Scientist: What surface does this minibinder cover? The target is an AB hydrolase-1 domain-containing protein from Actinomycetes.

Target sequence: MGRWPDLPSPRYLDLGGRRLAYRDFGTGKPVLALHGLFSEGRAFARLAAALPGRRVIAPDQRGHGSSDPAPPYTREGFLSDLVALLDHLGLDRLPVVGHSLGGANAYQLAARRPERVSALVVADVGAVIEADLSFARAWPERAPSREQFLDALGFLGPYLVDGVREHADGWGLACRVEDALAAQDRLNGDHWADWLAVSCPTLLIAGSDSFVLAADHAAEMAAKAPRATLTVLTGGHFVYDDDEAGFAAAVRSFLDATGF

Starting binder, 89 residues: SEEEDERLSDEEVREAFKRLFNVLWISVNQFSQLYGVEPPEDKEELMRMLQAAFAGEGSPEFVRILRKIFGEFIARLRRLLRRYLRRER

The two are predicted to dock like this:
């Protein structure tokens, strides 16, 4: 097995005394990539490698990875961090790709700050979001090995590898479970108003067996948003792992077609 | 790797199966919660539900949950069985 692609070192932005980390992959036309809950920006390393000629900017969103906690985890807080990052980088308007929590952040940014988003890819999250992730309270904070920690995450282990780190006291998530659950609680709800307000070209990607985005809801989202198209990939909620090549091809084709 | 797992004692095999079953138990409970369905009451009920599913008598909802996690579980089980069978060499 060959080695993983080299990760760029994290870069940092100071947000009034708290740190926001991001990774800056490759060169060329910029794309903002937004991870899901429990994950971090390095989850986009494989997508970045599949987008030659594009610069993928992947923040660790508040409370994740190398970024500082930032309670309360409001919707507005997540979006203001993204705007601050774009301003810091001197980036006016660009495509945004988001998965799960990051997908909702992406379409809310596109809806509320349309001057900042030129094209939108939303991976496997709905306009109506309801998830009870309280089972995560039973996860150990640390385990003696990476394998033991991933085992404790059950079926989520393989999908959350990019959110697991070695800490001084063992292996664990790079987020606090209660912070992540607070973020999810504020995310739960009806976001149709934001979804329908998106005015840029939009690709909705859904997993055929997703526990998050039901097929009829995905179809409804695409039907009601005239600039949206739906692509269904074989697999579940973690479309970029379940059909990595299909995910990368769908994103690449969409971005190339928009010209951004 | 295969070389690292070339030979296992009976005790090591039993512990590996316990670990795999615990991962399955955790997974079924998490996924049942995500789907909004009743999880198995305990590991004995999980075993009965698995037996029914393998006999073609499992609930559609439970079979769907199994499909979501089955590939990973089967791959780990096949690896364990290969290591166990090698101890006879």
């Amino acid at each position: 097995m060959g080695r993983w692609p080299d990760l760029p070192s994290p870069r940092y932005l100071d947000l009034g005394g708290r740190r926001l980390a991001y990774r800056d992959f490759g060169t060329g036309k910029p794309v903002l990539a937004l991870h899901g809950l429990f994950s971090e920006g390095r989850a986009f390393a494989r997508l970045a490698a599949a987008l030659p000629g594009r610069r993928v900017i992947a923040p660790d969103q508040r409370g994740h990875g190398s970024s500082d906690p930032a309670p309360p985890y409001t919707r507005e807080g997540f979006l203001s961090d993204l705007v601050a990052l774009l301003d810091h980088l001197g980036l006016d308007r660009l495509p945004v790709v988001g998965h799960s929590l990051g997908g909702a952040n992406a379409y809310q940014l596109a809806a509320r700050r349309p001057e900042r988003v030129s094209a939108l890819v939303v991976a496997d999250v709905g306009a109506v979001i309801e998830a009870d992730l309280s089972f995560a309270r039973a996860w150990p904070e640390r385990a003696p090995s990476r394998e033991q920690f991933l085992d404790a995450l059950g079926f989520l282990g393989p999908y959350l590898v990019d959110g697991v780190r070695e800490h001084a006291d063992g292996w664990g998530l790079a987020c606090r479970v209660e912070d992540a659950l607070a973020a999810q609680d504020r995310l739960n709800g009806d976001h149709w108003a934001d979804w329908l307000a998106v005015s840029c070209p939009t690709l909705l990607i859904a997993g055929s067996d997703s526990f998050v985005l039901a097929a009829d809801h995905a179809a409804e989202m695409a039907a009601k948003a005239p600039r949206a198209t739906l692509t269904v990939l074989t697999g579940g909620h973690f479309v970029y792992d379940d059909d990595e090549a299909g995910f990368a091809a769908a994103v690449r084709s969409f971005l190339d077609a928009t010209g951004f | 790797s295969e070389e690292e797992d070339e030979r296992l004692s009976d005790e090591e095999v039993r512990e590996a199966f316990k670990r795999l079953f615990n991962v399955l138990w955790i997974s079924v409970n998490q996924f049942s919660q995500l789907y909004g369905v009743e999880p198995p009451e305990d590991k004995e009920e999980l075993m009965r539900m698995l037996q029914a599913a393998f006999a073609g008598e499992g609930s559609p909802e439970f079979v769907r949950i199994l499909r979501k996690i089955f590939g990973e579980f089967i791959a780990r089980l096949r690896r364990l069985l290969r290591r166990y069978l090698r101890r006879e060499r």

Colleague: It covers a patch of helices and loops where the target's F135, F155 and F211 lie among acidic side chains and exposed backbone, mostly facing the binder's second helix. All structures and binding outcomes here are computed predictions, not measurements.

Scientist: The first candidate combines I26N in helix 2, D42S in a loop and K68N in helix 4. What happens?

Colleague: Predicted binding is far weaker, so the start remains the running best. Originally, I26 rests against the target's A152 and G154, K68 hydrogen-bonds to the backbone of its D209, and D42 has no lasting partner. The mutated binder cannot be placed reliably. Losing a nonpolar contact may matter, but no single mutation can be blamed.

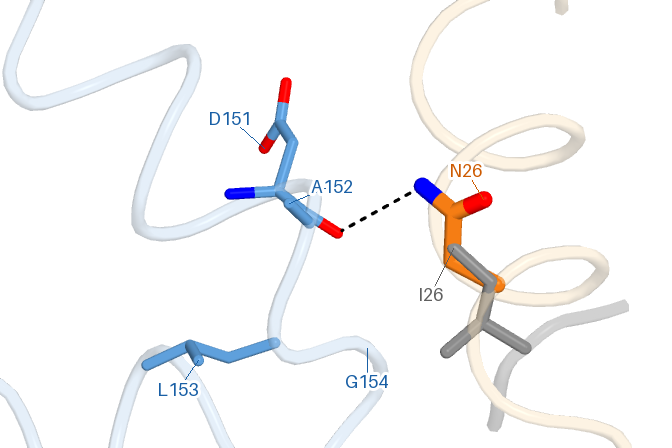
I26N near target residues D151 to G154, with the old side chain gray, the new one orange and the target's residues blue. These views use one predicted model apiece and draw its polar contacts as dashes; a bond that most other predictions lack is treated as absent in the text.

Scientist: What about V23M with S27N, both in helix 2?

Colleague: The modelled interface deteriorates. V23 lies against the target's D151 and G154, whereas M23 finds no stable contact. N27 keeps serine's hydrogen bond to the target's F155 backbone but leans on G154 instead of F155. These larger side chains may fit poorly so close to the target's backbone.

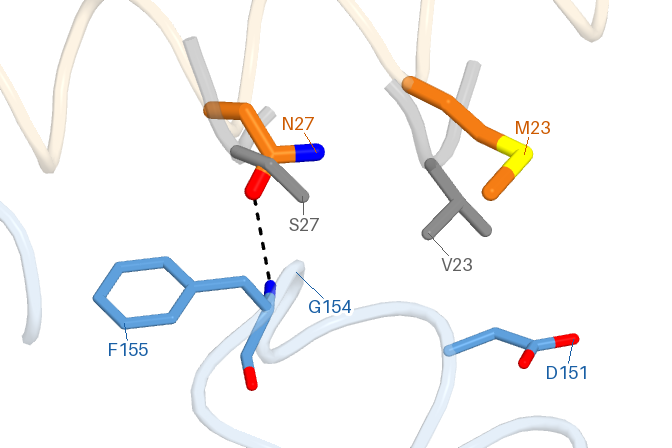
V23M and S27N beside the target's D151, G154 and F155.

Scientist: And F31L in helix 2, with I69M in the loop after helix 4?

Colleague: Predicted binding is stronger, making this the running best. L31 keeps contact with the target's F155 but gives up F211, and M69 only grazes F155, where I69 sat snugly. Elsewhere, the binder's Q30 and Y35 gain hydrogen bonds to the target's W139 and D209 backbone, respectively. The helix may settle differently, though the mutations' effects cannot be separated.

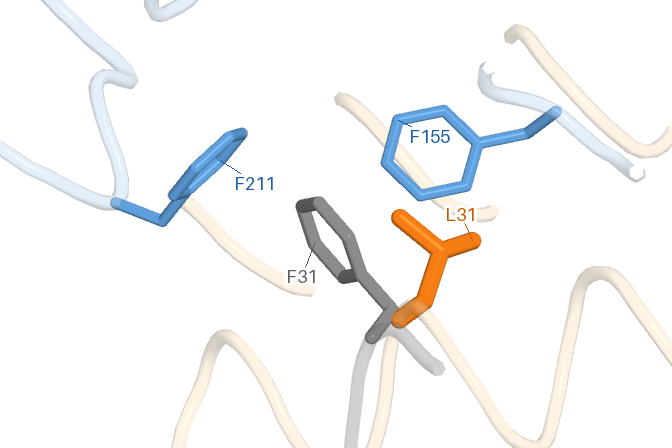
F31L with the target's F155 and F211.

Scientist: On that background, how does V23F fare with I65L in helix 4?

Colleague: The pair is predicted to impair binding and is dropped. Position 23 trades the target's D151 for G154 and F155, while position 65 loosens its contact with the target's D209. Again, bulk at 23 may be unwelcome, but I65L could also be responsible.

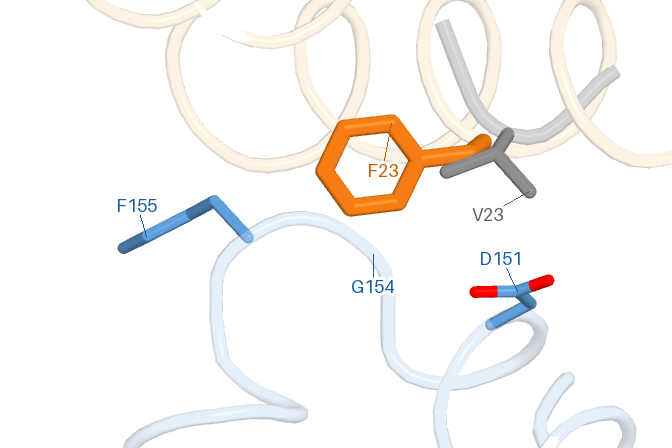
V23F alongside the target's D151, G154 and F155.

Scientist: What does K68N do alone?

Colleague: Predicted binding is weaker, so lysine stays. In the running best, K68 hydrogen-bonds to the target's Y159 and forms a salt bridge with its D242. Asparagine keeps neither, presumably because it is shorter and uncharged.

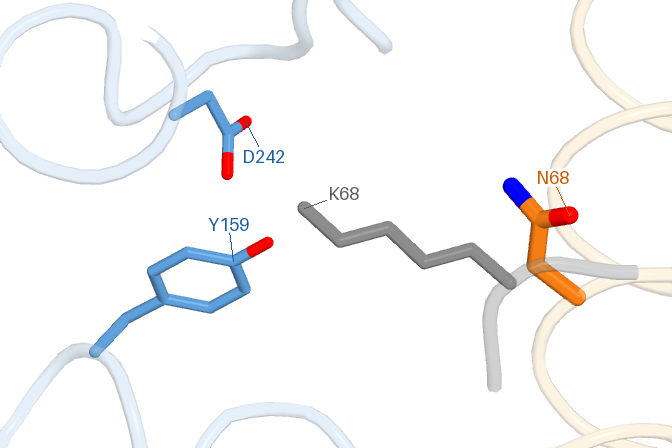
K68N with the target's Y159 and D242.

Scientist: And L31E, back in helix 2?

Colleague: The modelled interface deteriorates sharply. Leucine sits against the target's F155, whereas glutamate merely brushes F211. The binder shifts, and its Q30 and L34 also lose their close fit to F155. A carboxylate is probably costly to strip of water among these aromatic rings.

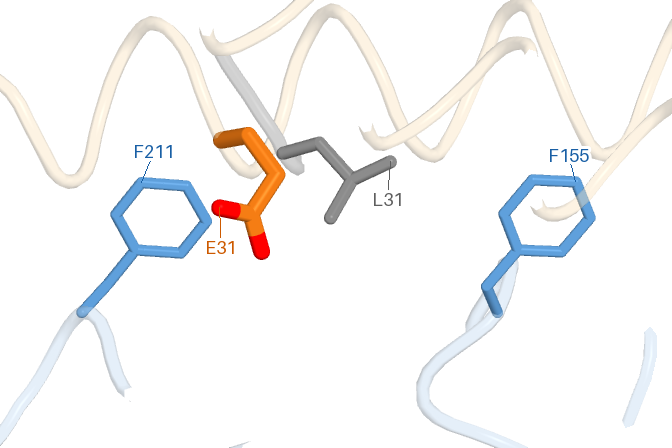
L31E near the target's F155 and F211.

Scientist: What about F70K, in the loop after helix 4?

Colleague: Predicted binding is much stronger, and this becomes the running best. F70 has no consistent contact, but K70 lies along the target's P158 and Y159, hydrogen-bonds to Y159 through its own backbone, and forms a salt bridge with D241. Lysine seems to suit a nonpolar surface with an acid beyond it, offering a hydrocarbon stem and a positive tip. The binder's R19 also gains salt bridges to the target's E147 and D151.

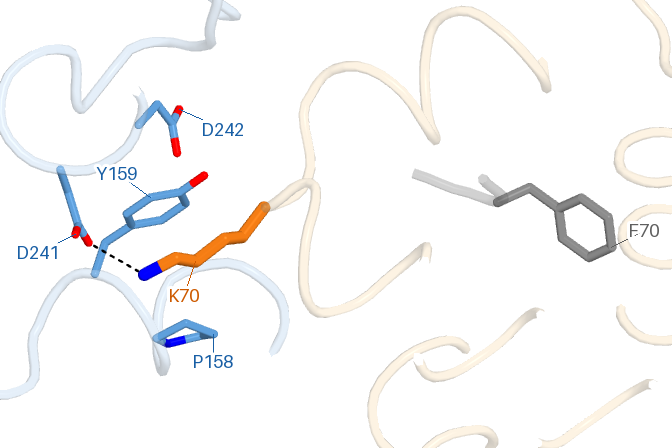
F70K, with the old binder laid onto the new pose, by the target's P158, Y159, D241 and D242.

Scientist: Suppose M69I restores the isoleucine next door?

Colleague: Predicted binding is essentially unchanged, and methionine stays. M69 now rests on the target's F155, while I69 only skims F155 and Y159. The binder's K70 loses its backbone hydrogen bond too, so these contacts appear dispensable here.

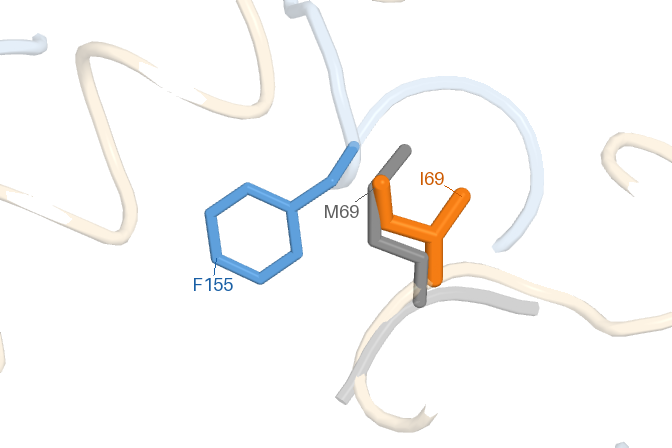
M69I beside the target's F155.

Scientist: How about I26E together with K68R?

Colleague: That candidate is predicted to impair binding. E26 largely loses isoleucine's contact with the target's G154. K68, now against the target's S210 and F211, gives way to an arginine that keeps F211 and hydrogen-bonds to the D209 backbone. Charge at a nonpolar contact is a plausible cause, though I26E is not isolated.

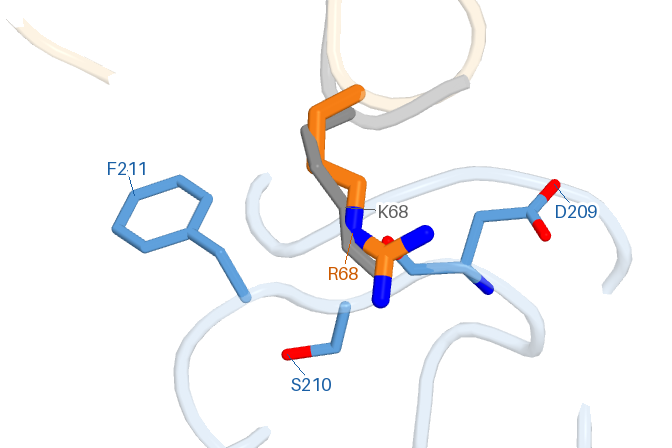
K68R with the target's D209, S210 and F211.

Scientist: And L31I with Q33V, both in helix 2?

Colleague: Predicted binding is far weaker. I31 still meets the target's F155 and V33 still meets F135, but valine cannot make glutamine's hydrogen bond to the target's S134. The binder's R19 also loses its salt bridges. Both new side chains branch near the backbone, which may suit this helix poorly.

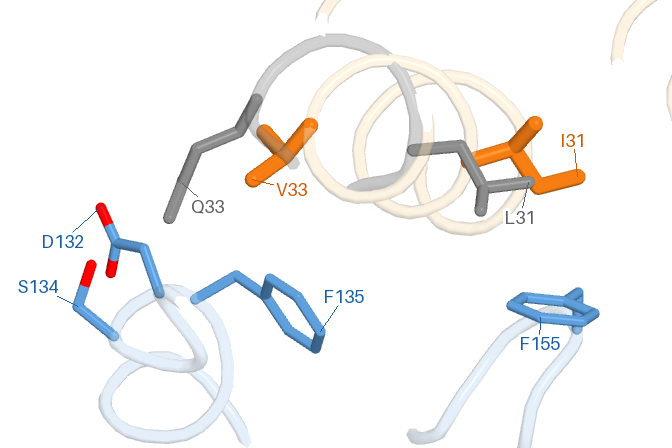
L31I and Q33V among the target's D132, S134, F135 and F155.

Scientist: What does G36K do, in the loop after helix 2?

Colleague: The modelled interface holds level, so glycine stays. Neither residue engages the target in a lasting way, which probably explains it.

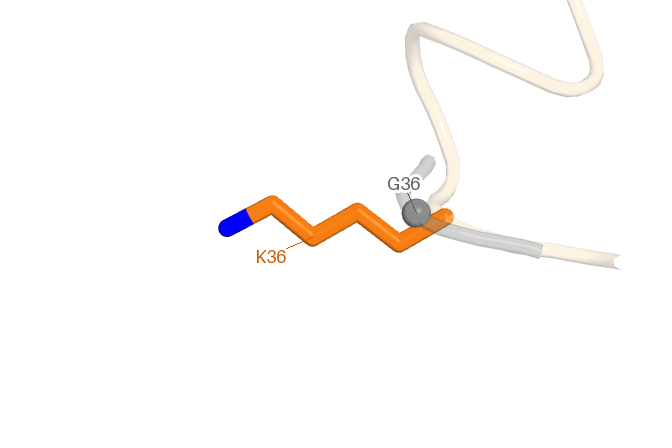
G36K, with no target residue close enough to draw.

Scientist: What about Y35M in helix 2, combined with K68N and M69I?

Colleague: Together they are predicted to improve binding, and all three enter the running best. M35 lies against the target's F211, as tyrosine does. N68 keeps lysine's contact with F211 and adds hydrogen bonds to the backbone of D209 and F211, while I69 touches F155 more lightly than methionine. The binder's L31 also reaches F211, and its R64 bonds to the target's S210 backbone.

K68N alone weakens predicted binding in the earlier candidate, but there it costs a salt bridge that lysine no longer makes here. Context may explain the difference, although no one mutation can take the credit.

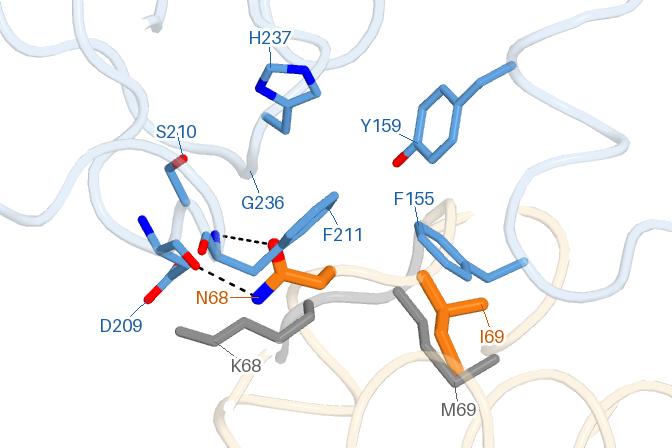
K68N and M69I near the target's F155, Y159 and D209 to F211.

Scientist: How does S27R fare in helix 2?

Colleague: The modelled interface deteriorates greatly. Arginine spreads across the target's G154, F155 and P158 but loses serine's hydrogen bond to the F155 backbone. The binder's R19 also parts from the target's E147, and V23 from D151. The long side chain may push this stretch of helix out of place.

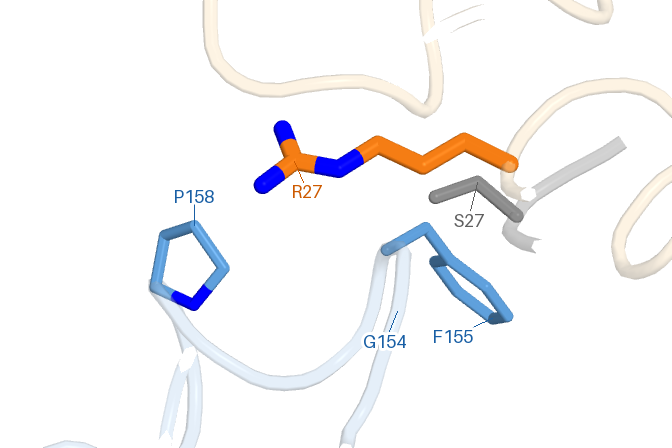
S27R by the target's G154, F155 and P158.

Scientist: And N22E in helix 2, R48E in helix 3 and E57K in a loop?

Colleague: Predicted binding stays about the same, and none is kept. These positions have no persistent target partner before or after, so their charges probably matter little to the interface.

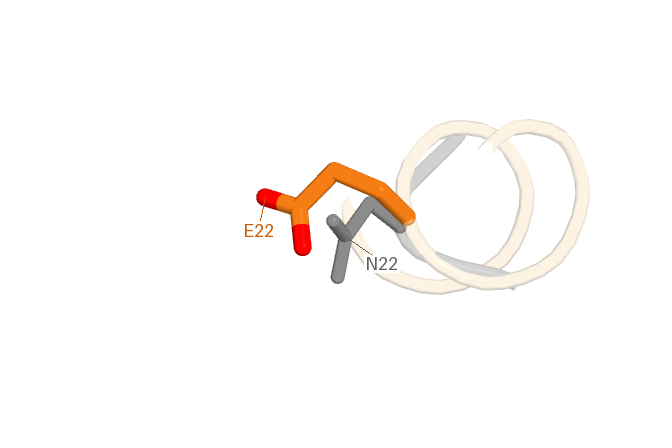
N22E, with no target residue near enough to show.

Scientist: What about D5E in helix 1, paired with G36K?

Colleague: There is no appreciable change in predicted binding, and the running best stands. Position 5 remains unengaged. K36 makes a salt bridge to the target's E130 where glycine has no partner, and the contacts don't explain why that brings no gain.

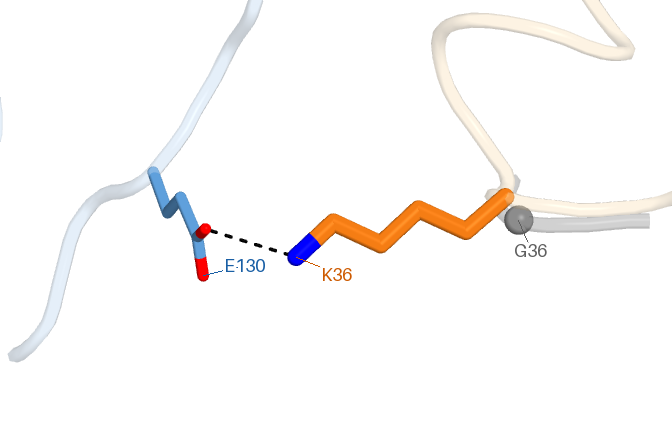
G36K with the target's E130.

Scientist: Which design comes out best overall?

Colleague: The one carrying F31L, Y35M, K68N and F70K, with position 69 back at isoleucine. Its predicted binding is far stronger than the start's, and its interface is modelled with confidence.

Final binder: SEEEDERLSDEEVREAFKRLFNVLWISVNQLSQLMGVEPPEDKEELMRMLQAAFAGEGSPEFVRILRNIKGEFIARLRRLLRRYLRRER

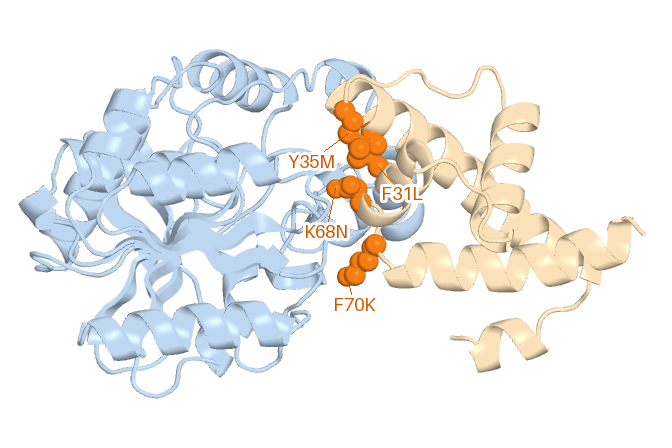
The final complex, with the target pale blue, the binder pale orange and side chains that differ from the start as orange spheres.

Scientist: So what does this target want from a binder?

Colleague: The predictions favor a helix whose nonpolar L31, L34 and M35 cover the target's F135, F155 and F211, while S27, Q30 and Q33 hydrogen-bond to its backbone. They lean toward compact valine at binder position 23 and nonpolar isoleucine at 26, though that evidence comes from combined mutations.

Around this core, they favor positive side chains that reach target acids: R19 toward E147 and D151 and, most clearly, K70 across P158 and Y159 to D241. Binder position 68 depends on context, with lysine suiting the target's D242 and asparagine its backbone around F211. The predictions argue against an acid at 31, bulk at 27 and probably 23, and possibly polar residues at 26 or early branching at 31 and 33. Changing charges away from the interface offers little predicted benefit.